The surface covered by the binder was mostly a stretch of β-strands and adjoining loops, with part of a helix at one side. It belonged to a PqqD family protein from Bacteroidaceae, and the binder was a 92-residue miniprotein.

Target sequence: MRVRNDLKLRKIGNKYVLVEVRDSHANLTDVFTLNATAACLWQRMCEGDFTDQELAEWVCERFEVNIDTALGDINRQLNEWKKYNLLVQDK

Starting binder sequence: AMKVTILVDPRKRKTTATLVLDGITNVLNIYDDGGEIKATGIELFTRDQLILILEILQELLREIRAKREPNPGVIDVLEKSIAFLERWFANN

Co-folded model of the target and the binder:
Amino acid sequence: MRVRNDLKLRKIGNKYVLVEVRDSHANLTDVFTLNATAACLWQRMCEGDFTDQELAEWVCERFEVNIDTALGDINRQLNEWKKYNLLVQDK
Amino acid sequence: AMKVTILVDPRKRKTTATLVLDGITNVLNIYDDGGEIKATGIELFTRDQLILILEILQELLREIRAKREPNPGVIDVLEKSIAFLERWFANN
């Protein structure tokens, strides 16, 4: 599983956004807001392919939460991003 | 999570900002009507949401101007939409 490589992470004011330019002629652009923690996770996911377990372990290291809590939070966040078609599903 | 979709339509001389938050959709249209720039739906947005939309339009304009072959109609509509929001903030 990996993030789409056509999305740009931008900081606008004190918020982070993912910007998708969908149509160069009509300039249809989708923007998804992220809080700082989600932006940090997105940047980790940009570094390469990942599994839920790998991300949960990374979160545990950085945010001092237990593995079960991190895995739950990761699953919820990834499901939301899948719903918005922000991730690429690989075999 | 909040999703903002920006559609710039140079034929209609219109910018549409669609904001989806918690399943609720609000739509802002900014358009040229006979030389006067008008808006619909602006009352549905919080001040912070309008600030975010303005900042997105400004960033989009910067990106479009940097392209090799930018669409001048898209640039014109964005510039007018940004100017409209800037005036709105100055008066509100």

Every structure and every effect on binding described here was a computational prediction, and none was measured. Each trial made one or more substitutions in the parent, the best binder up to that point.

## Trial 1: L7F

With L7F, the complex was predicted to be about as stable as before. The starting binder could not be placed reliably on the target. In the variant, F7 on the binder's first strand lay against target N27 and L28, but this brought no clear advantage, and L7 was retained.

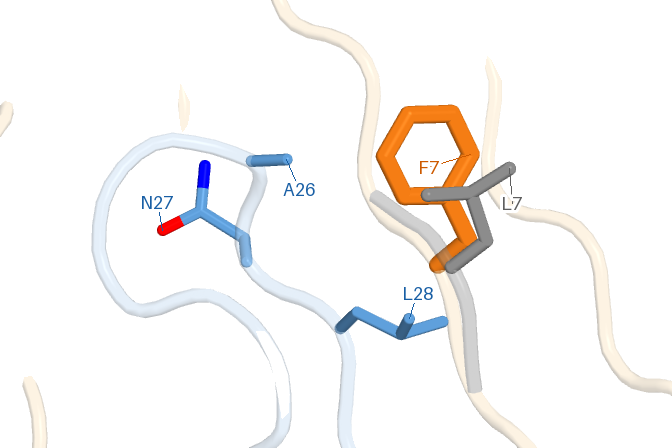
L7F beside target A26, N27 and L28, with the old side chain in gray, the new one in orange and target residues in blue. Throughout, dashed lines are the polar contacts of just the one model drawn; some don't hold up in repeat predictions, and the text doesn't count them.

## Trial 2: I64H

Relative to the parent, I64H strengthened the predicted association and was carried forward. The binder now had a defined position on the target. Yet H64, in its first helix, made no consistent contact there, so direct contacts did not explain the gain.

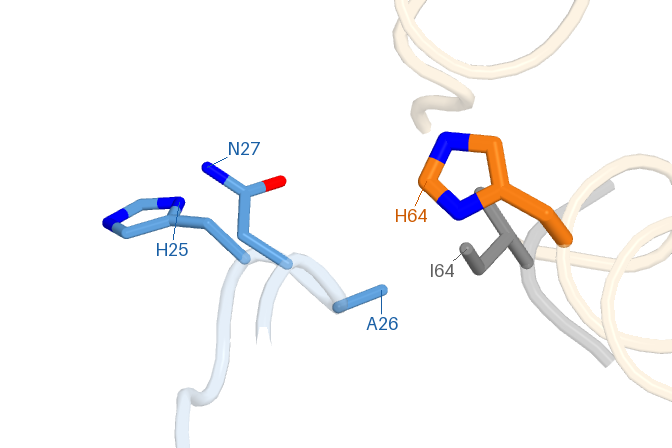
I64H with target H25, A26 and N27.

## Trial 3: L52M

L52M was classed as reducing predicted affinity. L52, in the binder's first helix, had only grazed target K15 and T33, but with methionine the binding mode became uncertain. The more flexible side chain may have supported this edge of the interface less well. The parent was kept.

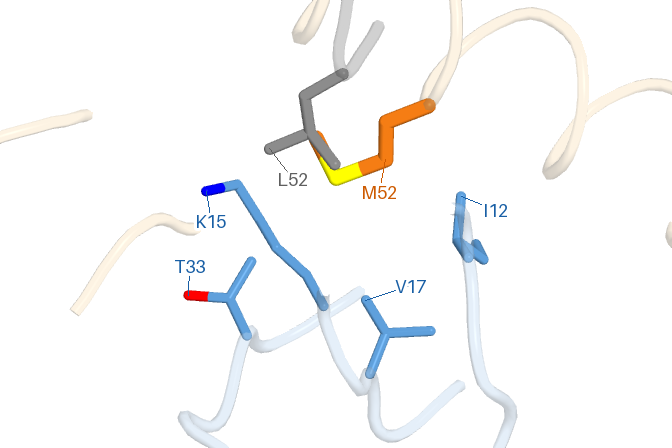
L52M with target I12, K15, V17 and T33.

## Trial 4: K3Y+E55Q+E59Q

Predicted binding went down with K3Y+E55Q+E59Q. In the parent, K3 formed a salt bridge with target D30 and lay against target F32. Binder E59 paired with target R10, and both glutamates touched target I12. The variant had no reliable placement and was dropped. Removing two salt bridges at once may have contributed, but no single substitution could be blamed.

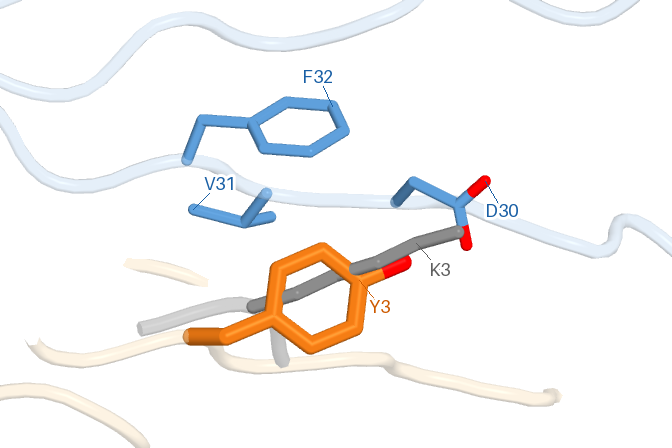
K3Y with target D30, V31 and F32.

## Trial 5: A1M

Once the binder acquired A1M, the modelled complex was far more stable, and this variant became the parent. Alanine at the binder's N-terminus had reached only target E80. Methionine kept the backbone hydrogen bond to that residue and nestled among target F32, E80, W81, Y84 and L86. Its long nonpolar side chain probably covered an aromatic-rich patch beyond the reach of a methyl group, outweighing a lost contact between binder E55 and target I12.

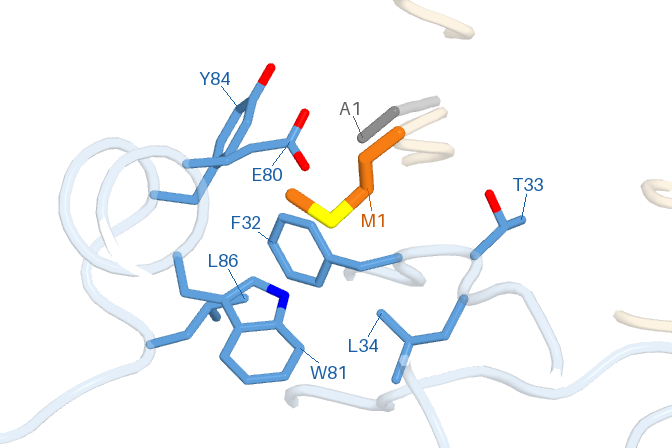
A1M with target F32, E80, W81, Y84 and L86.

## Trial 6: V4M

V4M weakened the computed association and was set aside. Either residue joined the binder's first strand to target V31 through a backbone hydrogen bond. However, neighbouring binder K3 lost its salt bridge to target D30, while binder E55 regained contact with target I12. Valine is β-branched and favors an extended backbone, so it may have held the strand in better shape.

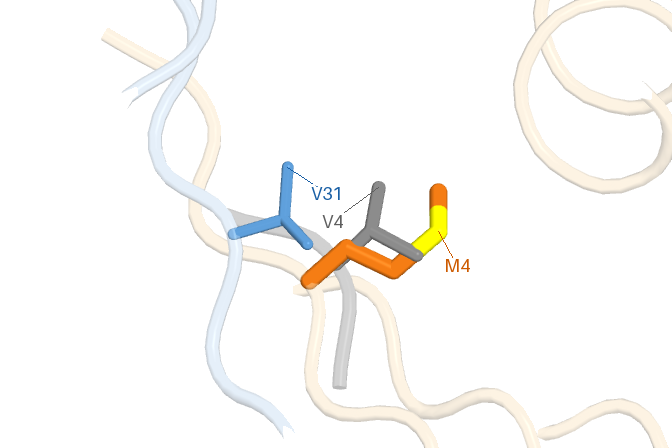
V4M beside target V31.

## Trial 7: T5Y

The prediction for T5Y was a large loss of affinity. Binder T5 had donated or accepted a hydrogen bond with target D30 and rested against target L28. With tyrosine, no dependable binding mode remained, suggesting that the ring was too bulky for a site suited to a short hydroxyl side chain. T5 stayed.

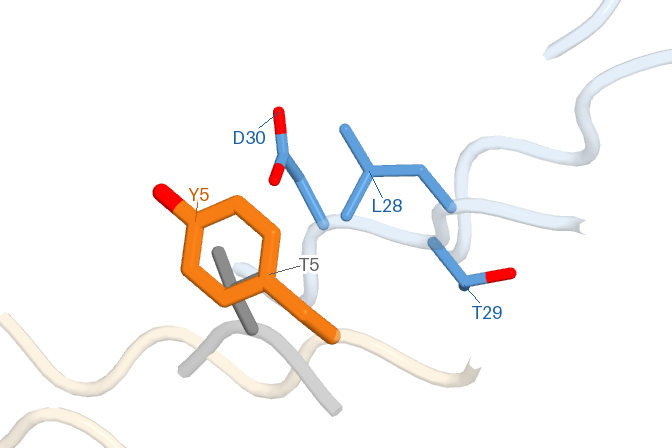
T5Y with target L28, T29 and D30.

## Trial 8: L60T

Modelled binding fell with L60T, and leucine was retained. From the binder's first helix, L60 had packed against target T29, which the shorter threonine hardly reached. The salt bridge from binder K3 to target D30 also disappeared, and binder E55 replaced E59 against target I12. Leucine's size and shape apparently fitted this gap better.

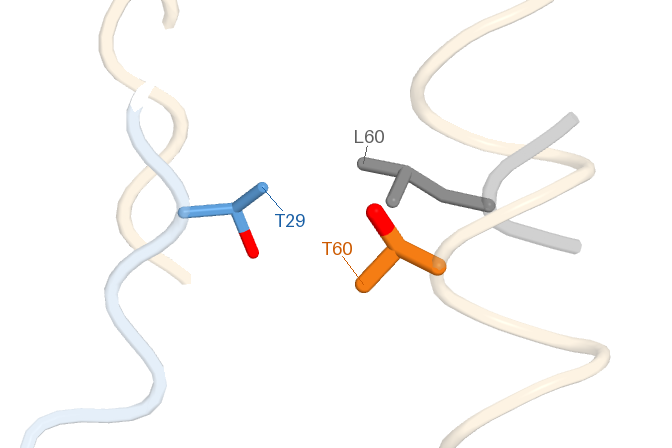
L60T beside target T29.

## Trial 9: E59Y

With E59Y, the complex was expected to be more stable, and the substitution was kept. Glutamate had formed a salt bridge with target R10 and touched target I12, whereas tyrosine lay across target R10, I12 and V19. Binder K3 also gained contact with target Y84.

The gain came despite losing a second salt bridge, from binder E63 to target R10, and contacts from binder T5 and V8 to target L28 and N27. A broad ring over nonpolar side chains was probably worth more here than ion pairs, which often contribute little when exposed to water.

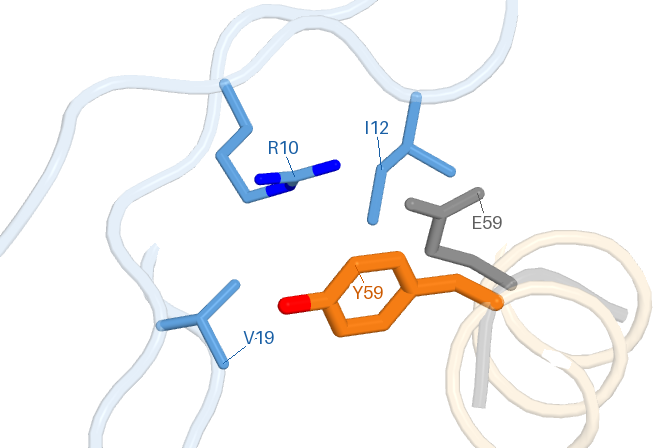
E59Y with target R10, I12 and V19.

## Trial 10: M1I+K3R+E55L

Compared with the parent, M1I+K3R+E55L greatly weakened the predicted association and was discarded. Binder I1 still touched target F32, E80 and Y84, but lost target W81 and L86 and the hydrogen bond to E80. Binder R3 kept the salt bridge to target D30 while losing target Y84, and binder L55 settled against target I12. A poorer fit of branched isoleucine in the aromatic patch was a plausible cause, though it was not tested alone.

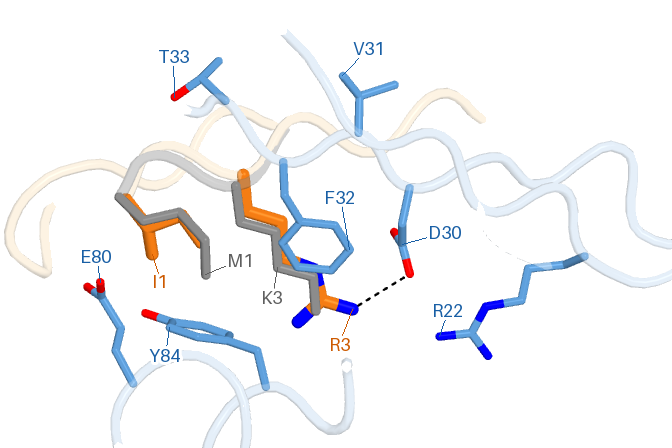
M1I and K3R with target R22, D30, F32, E80 and Y84.

## Trial 11: I6Q

I6Q was rated as lowering predicted affinity and was not kept. The backbone of binder I6 had hydrogen-bonded to that of target T29. Glutamine made no lasting target contact, and the binder sat differently. Because the lost bond belonged to the backbone, isoleucine probably helped indirectly, by keeping the strand in position.

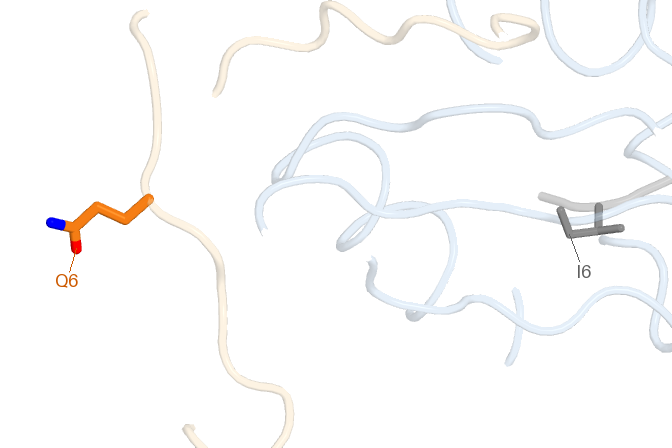
I6Q, with the old binder laid onto the new pose and no target residue near enough to draw.

## Trial 12: L60Y

Computed binding declined with L60Y, leaving the parent unchanged. Tyrosine still met target T29, and binder T5 and V8 regained contacts with target L28 and N27. However, binder K3 lost its contact with target Y84, as did binder L52 with target K15. The larger ring may have shifted the binder, trading contacts at one end for those at the other.

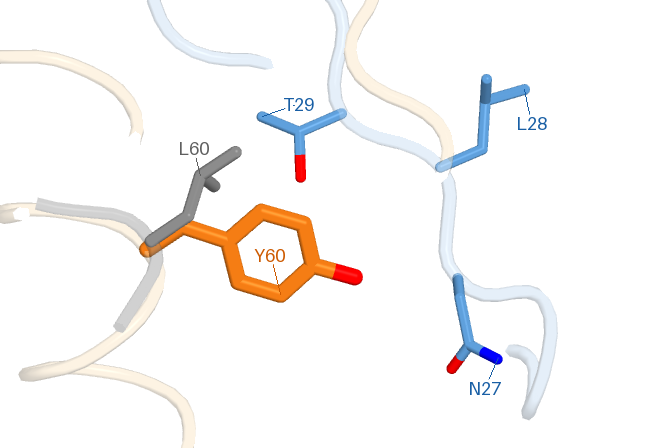
L60Y with target N27, L28 and T29.

## Trial 13: V4P+L7I+E55R

A binder carrying V4P+L7I+E55R was predicted to form a far less stable complex. In the parent, V4 paired with the backbone of target V31, L7 touched target L28, and E55 skimmed target I12 and G13. The variant could not be placed with confidence and was dropped. Proline lacks the amide hydrogen used in strand pairing, making it a likely cause, but the other substitutions could also have contributed.

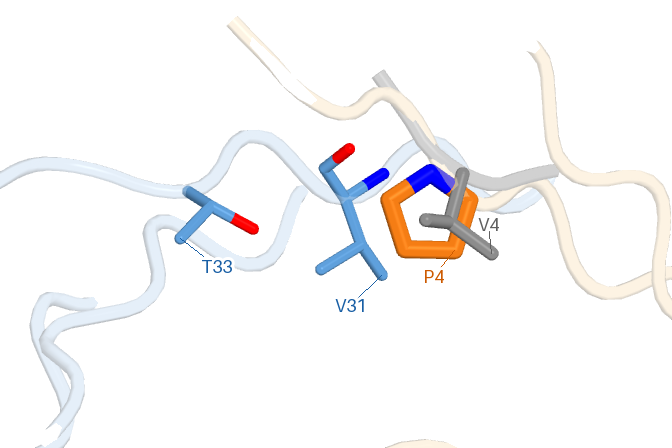
V4P with target V31 and T33.

## Trial 14: T40R+L57N+H64E

T40R+L57N+H64E left the modelled association essentially unaltered, so the parent stayed. Binder positions 40, in the fourth strand, and 57, in the first helix, had no persistent target contact before or after. H64 had only brushed target H25, and glutamate made no steady contact. Binder T5 regained target L28 with no evident benefit. The result was consistent with all three sites lying outside the main interface.

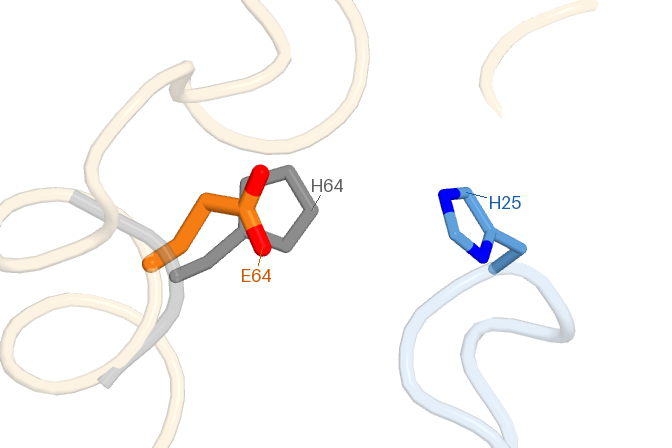
H64E with target H25.

## Trial 15: L60T

L60T, now tried in a parent carrying Y59, was again predicted to reduce affinity. Threonine once more made only marginal contact with target T29, although binder T5 regained target L28. The same outcome in two backgrounds supported the inference that leucine fitted this space better, and L60 was retained.

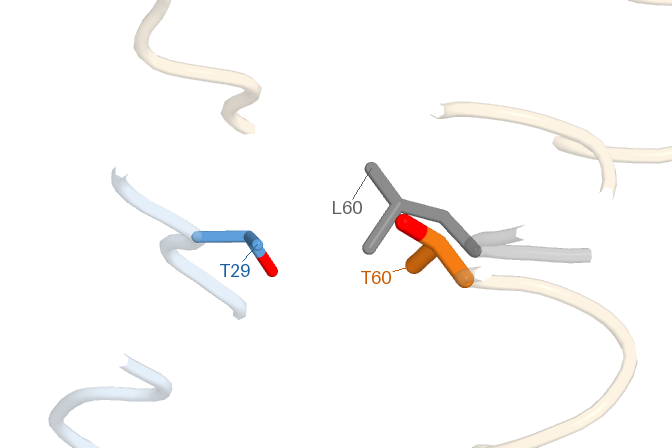
L60T with target T29.

## Trial 16: K3I+T5S+L52Y

Predicted binding went up with K3I+T5S+L52Y, and all three were carried forward. Binder I3 kept lysine's contacts with target F32 and Y84. It gave up the salt bridge to target D30, but also removed a positive charge near target R22. Binder S5 preserved the hydrogen bond to target D30. Binder Y52 stayed against target K15 and added packing and a hydrogen bond with target T33.

Elsewhere, binder L7 gained target A26 and binder M1 lost target L86. Reduced charge repulsion and tyrosine's new contacts were both plausible benefits, but their contributions could not be separated.

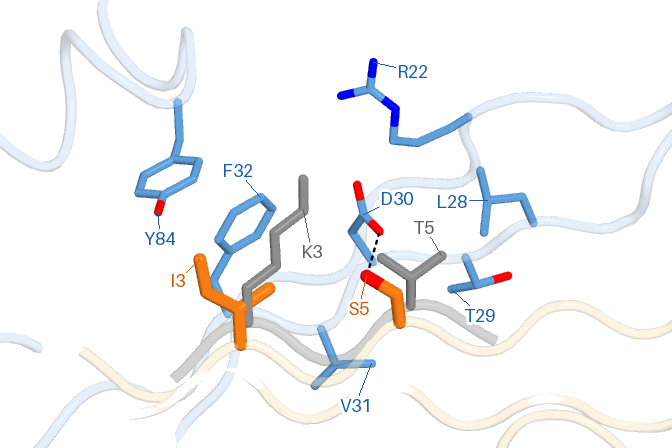
K3I and T5S with target R22, L28, D30, F32 and Y84.

## Trial 17: I3Y+V8W+V74H

With I3Y+V8W+V74H, the computed complex was less stable, and the parent was kept. Binder Y3 touched target F32 and Y84, as isoleucine had. Binder W8 kept its backbone pairing with target N27 and spread over target N27, L28 and T29, while H74, in the binder's second helix, also met N27.

Other contacts shifted: binder M1 exchanged target W81 for L86, binder Y52 exchanged packing on target T33 for V17, and binder L7 moved from target A26 to N27. The added bulk may have disturbed a better fit, even as it made new contacts.

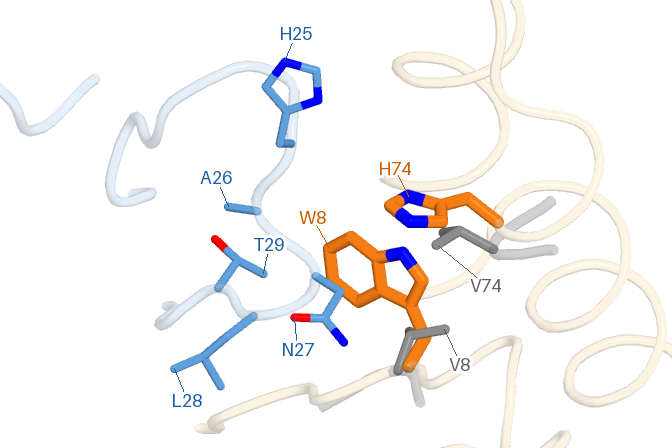
V8W and V74H with target H25, A26, N27, L28 and T29.

## The resulting binder

The best design came from trial 16 and carried A1M+K3I+T5S+L52Y+E59Y+I64H. Its predicted binding was far better than that of the starting binder, and its interface was modelled with confidence.

Final binder sequence: MMIVSILVDPRKRKTTATLVLDGITNVLNIYDDGGEIKATGIELFTRDQLIYILEILQYLLREHRAKREPNPGVIDVLEKSIAFLERWFANN

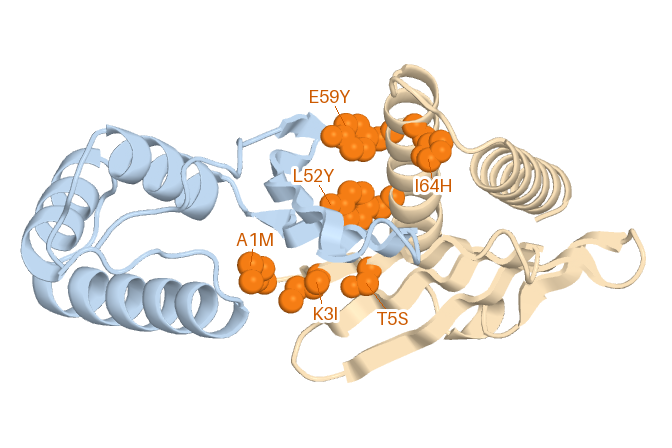
The whole final complex, with the target in pale blue, the binder in pale orange and side chains that differ from the start as orange spheres.

## What the predictions favored

The predictions favored a binder strand paired along the target's backbone, with binder M2, V4, I6 and V8 bonded to target T33, V31, T29 and N27, respectively. β-branched residues were preferred at binder positions 4 and 6. The largest gain from a single substitution came from methionine at position 1, which reached target F32, W81 and Y84. Isoleucine at position 3 bordered the same patch, and a small hydroxyl side chain at position 5 suited target D30.

On the binder's first helix, the predictions favored tyrosine at 59 over target I12 and V19, where it also hydrogen-bonded to target R10, and leucine at 60 against target T29. Binder I56 covered target I12 and V31 but was never varied. Binder Y52 engaged target K15 and T33, although it, I3 and S5 were supported only as a group. Binder H64 helped for reasons the contacts did not reveal.

The substitutions to avoid were methionine at 4 or 52, tyrosine at 5, glutamine at 6, and either threonine or tyrosine at 60. Combined substitutions also cautioned, less directly, against proline in the pairing strand, a branched residue at position 1, and extra aromatic bulk at positions 3 and 8.